A histidine on a target loop, flanked along the chain by isoleucine and lysine, marked this site on a TIGR02647 family protein from Methylococcaceae. The starting nanobody laid its CDR3 along that loop and its CDR2 against a neighbouring helix. Nothing here was measured: every structure and outcome is a prediction.

Target sequence: MPFTTLQLEELHVLNHYNQPTSMTGIKIHHTATSETIAAARRLHAKGLIDKDDGGYLTDLGREVLEKLQILLSLLA

Starting nanobody: QVQLVESGGGLVQPGGSLRLSCAASGITISNNAMGWYRQAPGKQRELVARSLAYGGAVYADSVKGRFTISRDNDKSTVYLQMNSLKPEDTAVYYCNIDWYDDDDNDIESSWGQGTQVTVSS

The predicted pose of the binder on its target:
Amino acid sequence: MPFTTLQLEELHVLNHYNQPTSMTGIKIHHTATSETIAAARRLHAKGLIDKDDGGYLTDLGREVLEKLQILLSLLA
Amino acid sequence: QVQLVESGGGLVQPGGSLRLSCAASGITISNNAMGWYRQAPGKQRELVARSLAYGGAVYADSVKGRFTISRDNDKSTVYLQMNSLKPEDTAVYYCNIDWYDDDDNDIESSWGQGTQVTVSS
Repeated sequence: MPFTTLQLEELHVLNHYNQPTSMTGIKIHHTATSETIAAARRLHAKGLIDKDDGGYLTDLGREVLEKLQILLSLLA
Repeated sequence: QVQLVESGGGLVQPGGSLRLSCAASGITISNNAMGWYRQAPGKQRELVARSLAYGGAVYADSVKGRFTISRDNDKSTVYLQMNSLKPEDTAVYYCNIDWYDDDDNDIESSWGQGTQVTVSS
């Protein structure tokens, strides 16, 4: 697998923004698993979401999500 | 309401095998991360294995090569095949799903009540 365990968790969290409500912020609830909470913090540190517990996609976050969807569609 | 019911726990000798099942209701599991965590007395709950929606699986180092997570989306069920069991695997095993709650726009977890696995001679 070219992605690390941590990267896979980050991609999973990021992909939740691929919802009909993608223009709405998402909150990582405090009862989520520690893996999900930690992945959100890493996404924020990388500048992909605007809060360390979710929030809105940044411009970079939106671009990364779009590329992820392209990869998943073409490599599936 | 999302509900998870674990089964398949029990008493087994070292070196033995068990298969845990976790049936989900109230949600489609195909797009959600599901996994197994365990908690031994006096210890914090720890990750055992997670099945991610894109495929792939994440395992704790202590179980790699011995445990296998799998899912059957048609039955809304996730499985943990546990082989080569050791006394150190003794714990209550909990099933988990992280899911998007569109009423609150958040990602939450739901947990099962747990199933006991005891590895002892």

Numbering runs sequentially along each chain, not by an antibody scheme. Each mutant was made from the baseline, the best design up to that point, and compared with it.

## Mutant 1: position 100

With tyrosine 100 to phenylalanine in CDR3, the binder was predicted to grip the target about as well. The ring still rested on target Gln19 and Ile26, but the hydrogen bond to Thr21 went with the hydroxyl, suggesting that bond mattered little. Tyrosine stayed.

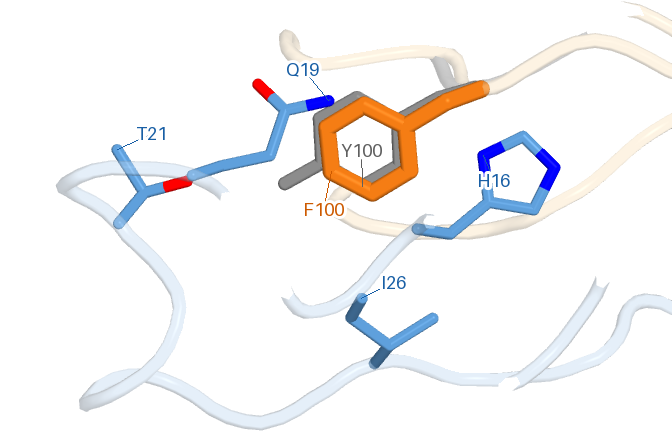
Tyrosine 100 to phenylalanine near target Gln19, Thr21 and Ile26, with the old side chain gray, the new orange and target residues blue. Only one of the repeated predictions is pictured each time, with dashes for its possible hydrogen bonds; the description keeps to bonds found in a majority of the models.

## Mutant 2: position 106

Aspartate 106 to threonine in CDR3 increased predicted affinity and became the baseline. Aspartate had touched target Lys27 and His29; threonine touched only Lys27. Its neighbours paired backbone to backbone with the target loop, so a beta-branched residue, which favors extended strands, may have steadied that pairing.

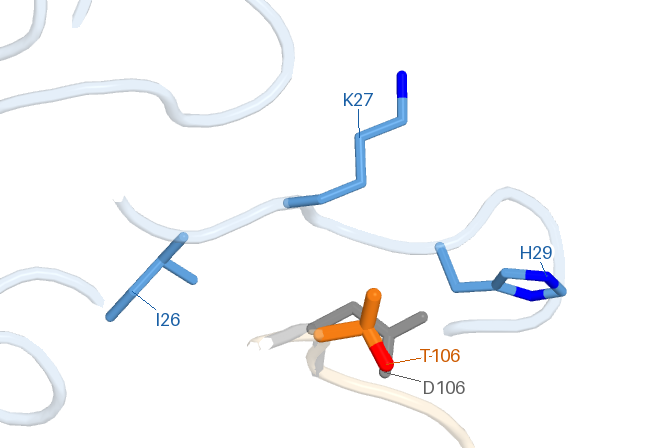
Aspartate 106 to threonine near target Ile26, Lys27 and His29.

## Mutant 3: position 106

The threonine 106 to valine mutant's affinity was estimated to be lower than the baseline's. Valine reached target His29 as well as Lys27, while binder Leu47 left target Glu35. Since valine is also beta-branched, threonine's hydroxyl probably mattered in these polar surroundings. Threonine was kept.

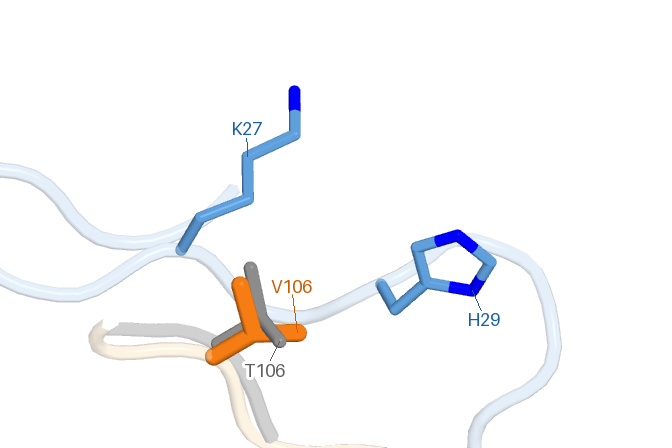
Threonine 106 to valine near target Lys27 and His29.

## Mutant 4: position 105

With asparagine 105 to isoleucine in CDR3, the modelled grip was worse, and the edit was dropped. Asparagine had hydrogen-bonded to target Thr24 and paired its backbone with Lys27. Isoleucine's side chain cannot hydrogen-bond, but the mutant could not be placed reliably, so the cause remained uncertain.

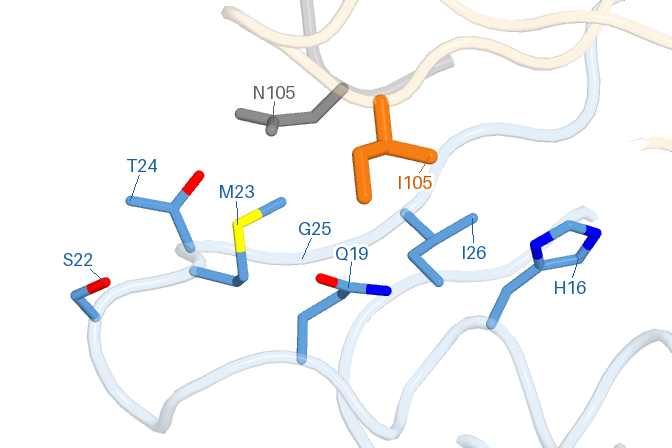
Asparagine 105 to isoleucine near target Thr24, Gly25 and Ile26.

## Mutant 5: position 109

Serine 109 to glycine in CDR3 raised predicted affinity greatly and was adopted. Serine had touched target Ala32 and bonded to the Thr33 backbone; glycine made a backbone hydrogen bond to Thr31 instead. Binder Asn96, Asp98 and Thr106 gained packing on target Thr33, Ala32 and His29 respectively, although binder Ala33 lost target His12. Removing the side chain plausibly let CDR3 settle closer.

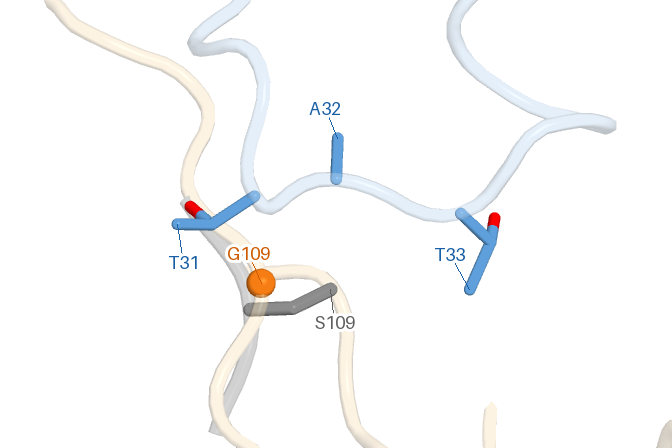
Serine 109 to glycine near target Thr31, Ala32 and Thr33.

## Mutant 6: position 107

Affinity for isoleucine 107 to leucine in CDR3 was estimated to be below the baseline's, so isoleucine stayed. Leucine kept the backbone bonds to target Lys27 and His29 and the packing on His16 and Ile28, but traded Ile26 for Thr36. Binder Arg50 lost its bond to target Thr36. Shape apparently mattered as well as hydrophobicity.

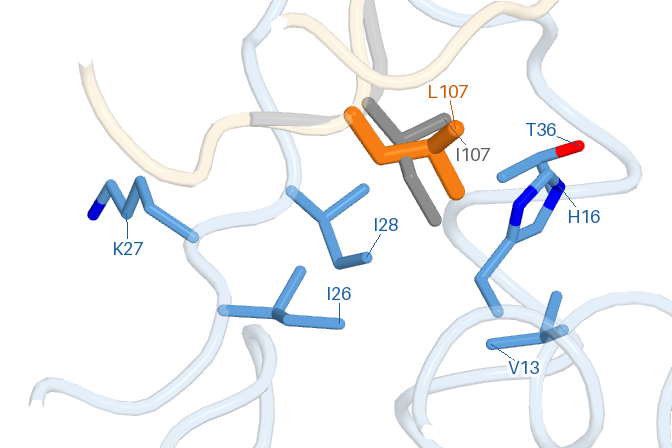
Isoleucine 107 to leucine among target His16, Ile26, Ile28 and Thr36.

## Mutant 7: position 96

With asparagine 96 to glutamine in CDR3, the binder was expected to grip far worse, and the edit was discarded. Both amides lay against target Thr33. Binder Arg50 and Asp98 lost hydrogen bonds to that threonine, while binder Tyr37 gained one in place of packing. The longer side chain may have disturbed this network, at least in this baseline.

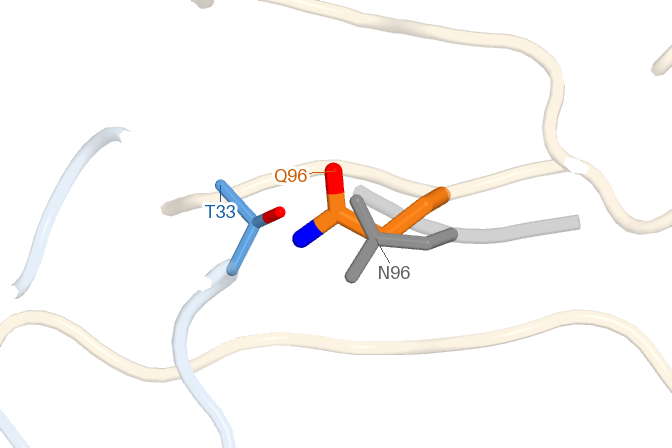
Asparagine 96 to glutamine beside target Thr33.

## Mutant 8: position 30

Serine 30 to asparagine in CDR1 decreased computed affinity and was not kept. Neither residue touched the target consistently. Binder Ala33 regained target His12 and binder Tyr54 reached target Leu72, so the contacts did not explain the decline.

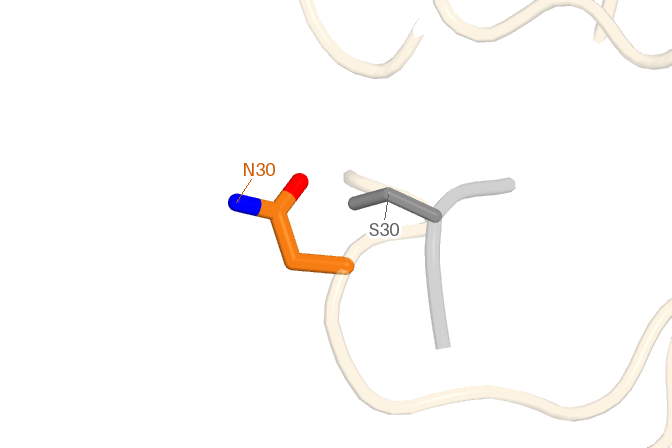
Serine 30 to asparagine, with no target residue close enough to draw.

## Mutant 9: position 50

The arginine 50 to tyrosine mutant, in CDR2, had a far lower estimated affinity. Arginine had formed a salt bridge with target Glu9, bonded to Thr33 and Thr36, and lain against Glu35. Tyrosine only grazed Thr36. This acidic patch seemed to need a long, positive hydrogen-bond donor, and arginine remained.

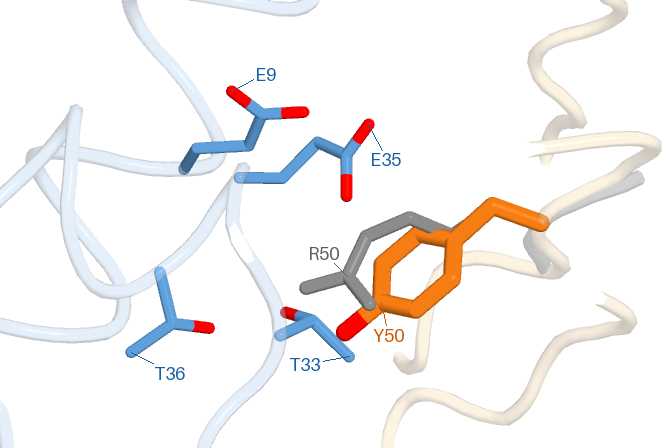
Arginine 50 to tyrosine near target Glu9, Thr33, Glu35 and Thr36.

## Mutant 10: position 53

With alanine 53 to glycine in CDR2, the predicted grip was weaker. Alanine had rested on target His12, whereas glycine made no lasting contact. Binder Ala33 regained its backbone bond to that histidine, but the lost methyl group or a looser loop probably cost more. Alanine stayed.

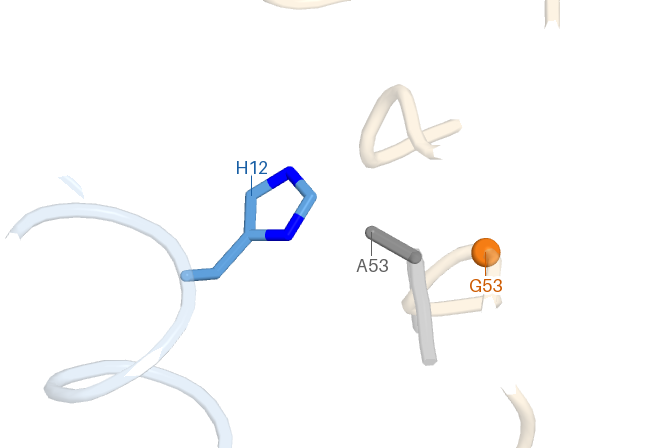
Alanine 53 to glycine beside target His12.

## Mutant 11: position 106

Threonine 106 to aspartate, a reversion, sharply decreased predicted affinity and was dropped. Threonine now touched target Lys27 and His29, while aspartate reached only Lys27. His29 contact had not tracked the earlier outcomes, so aspartate's poor strand preference was a likelier explanation. A negative charge beside the lysine did not compensate.

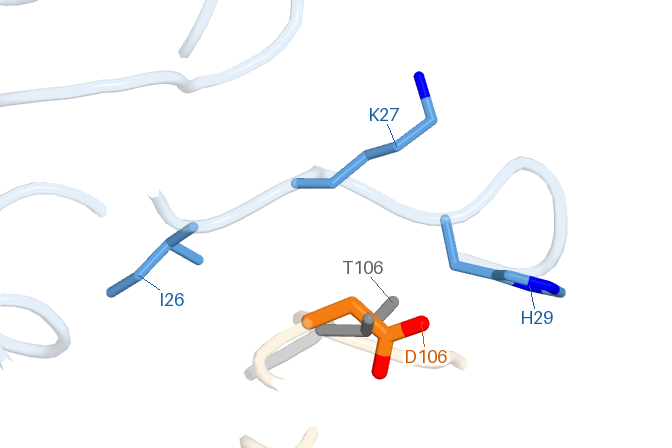
Threonine 106 to aspartate near target Ile26, Lys27 and His29.

## Mutant 12: positions 106 and 108

With threonine 106 to serine and glutamate 108 to serine, both in CDR3, estimated affinity fell below the baseline's. Ser106 kept target Lys27 but lost His29. Ser108 merely brushed target His29, where glutamate had packed, along with Thr31 and Ala32. The smaller side chains perhaps covered the loop less well, though neither edit could be blamed alone. Neither was kept.

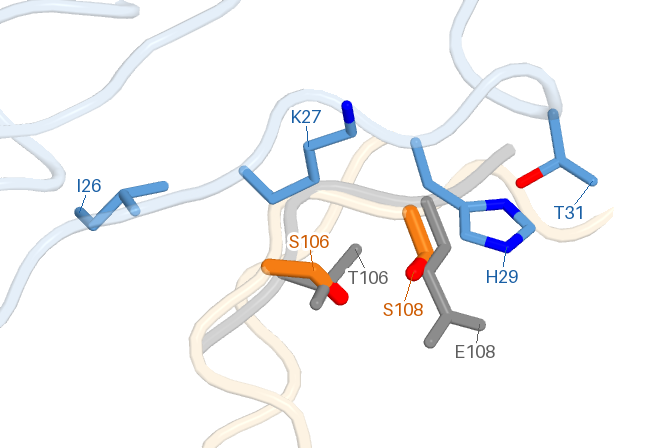
Threonine 106 to serine and glutamate 108 to serine near target Lys27, His29 and Thr31.

## Mutant 13: position 54

With tyrosine 54 to histidine in CDR2, the binder was predicted to grip less well. Tyrosine had covered target Leu11 and His12 and hydrogen-bonded to Asn15; histidine scarcely reached Asn15. The smaller, more polar ring probably could not span this helix face, and tyrosine stayed.

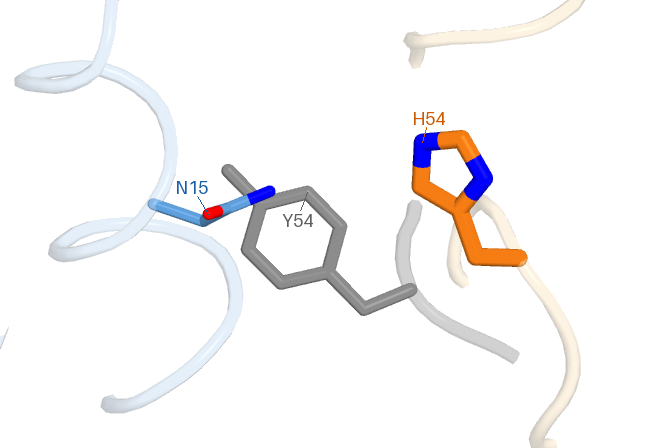
Tyrosine 54 to histidine near target Asn15, with the old binder laid onto the new pose.

## Mutant 14: positions 55 and 108

Glycine 55 to valine in CDR2, with glutamate 108 to tyrosine in CDR3, increased computed affinity and became the baseline. Where glycine had made no stable contact, valine packed against target Leu8, Leu11 and His12, plausibly burying a hydrophobic patch. Tyrosine lay on target His29, as glutamate had. Binder Ala33 regained target His12, while binder Asn96 and Trp111 lost packing on target Thr33. The gain could not be assigned to either edit.

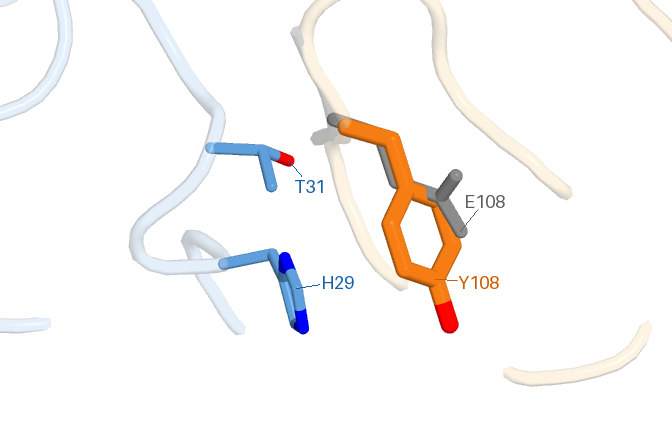
Glutamate 108 to tyrosine near target His29 and Thr31.

## Mutant 15: position 100

On this baseline, tyrosine 100 to phenylalanine gave an estimated affinity close to that of its parent. Both rings packed on target Gln19 and Ile26, and neither bonded to Thr21. The hydroxyl again looked dispensable, but tyrosine was retained.

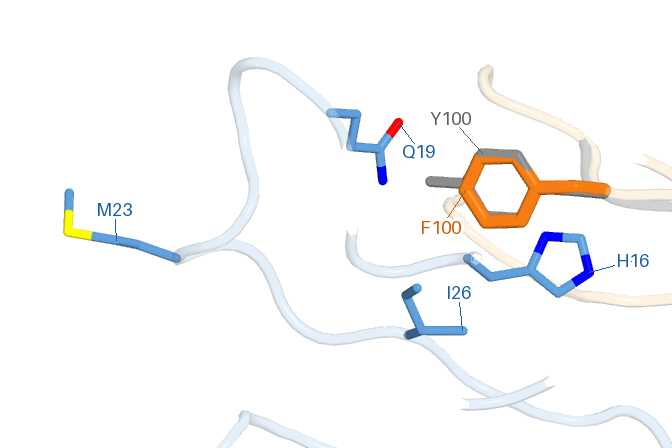
Tyrosine 100 to phenylalanine near target His16, Gln19, Met23 and Ile26.

## Mutant 16: position 96

With asparagine 96 to glutamine, the modelled grip this time was about the same, and asparagine stayed. It had only grazed target Thr33, whereas glutamine packed there. Binder Arg50 and Asp98 again lost their bonds to that threonine, so those losses alone could not explain mutant 7. Binder Leu47 gained contact with target Glu35, which may have compensated.

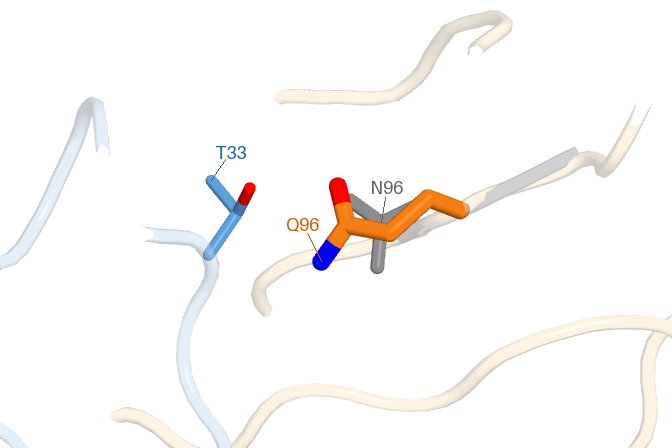
Asparagine 96 to glutamine beside target Thr33.

## What the predictions favored

The best design was mutant 14, carrying glycine 55 to valine, aspartate 106 to threonine, glutamate 108 to tyrosine and serine 109 to glycine. Its predicted affinity was far above the start's, and its interface was modelled with confidence.

Final nanobody: QVQLVESGGGLVQPGGSLRLSCAASGITISNNAMGWYRQAPGKQRELVARSLAYVGAVYADSVKGRFTISRDNDKSTVYLQMNSLKPEDTAVYYCNIDWYDDDDNTIYGSWGQGTQVTVSS

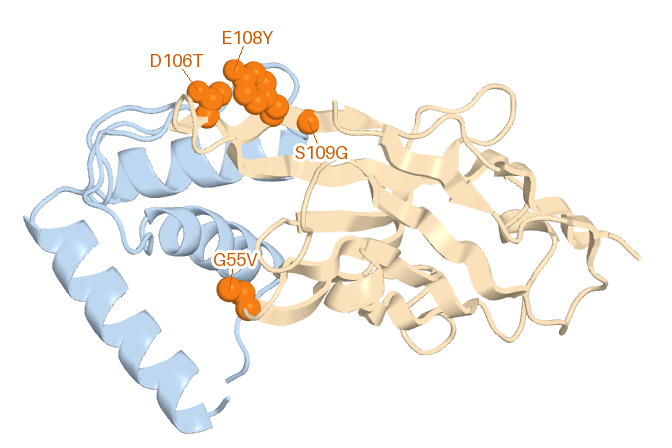
The final complex, target pale blue and binder pale orange, with side chains that differ from the start as orange spheres.

Along the target's His29 loop, the predictions favored backbone pairing through binder residues 105 to 109: asparagine at 105, branched and polar threonine at 106, isoleucine at 107 against target His16, Ile26 and Ile28, and glycine at 109. Either tyrosine or phenylalanine served at binder position 100.

On the helices, they favored binder Arg50 at target Glu9, Thr33 and Thr36, with binder Ala53 and Tyr54 near target His12. Binder Val55 on the target's leucines and Tyr108 on its His29 were supported only as a pair.

They disfavored trading the binder's arginine at 50 for tyrosine, shrinking 53 or 54, and placing asparagine at 30, isoleucine at 105, aspartate or valine at 106, or leucine at 107. Glutamine at 96 was at best neutral and, on one baseline, very costly.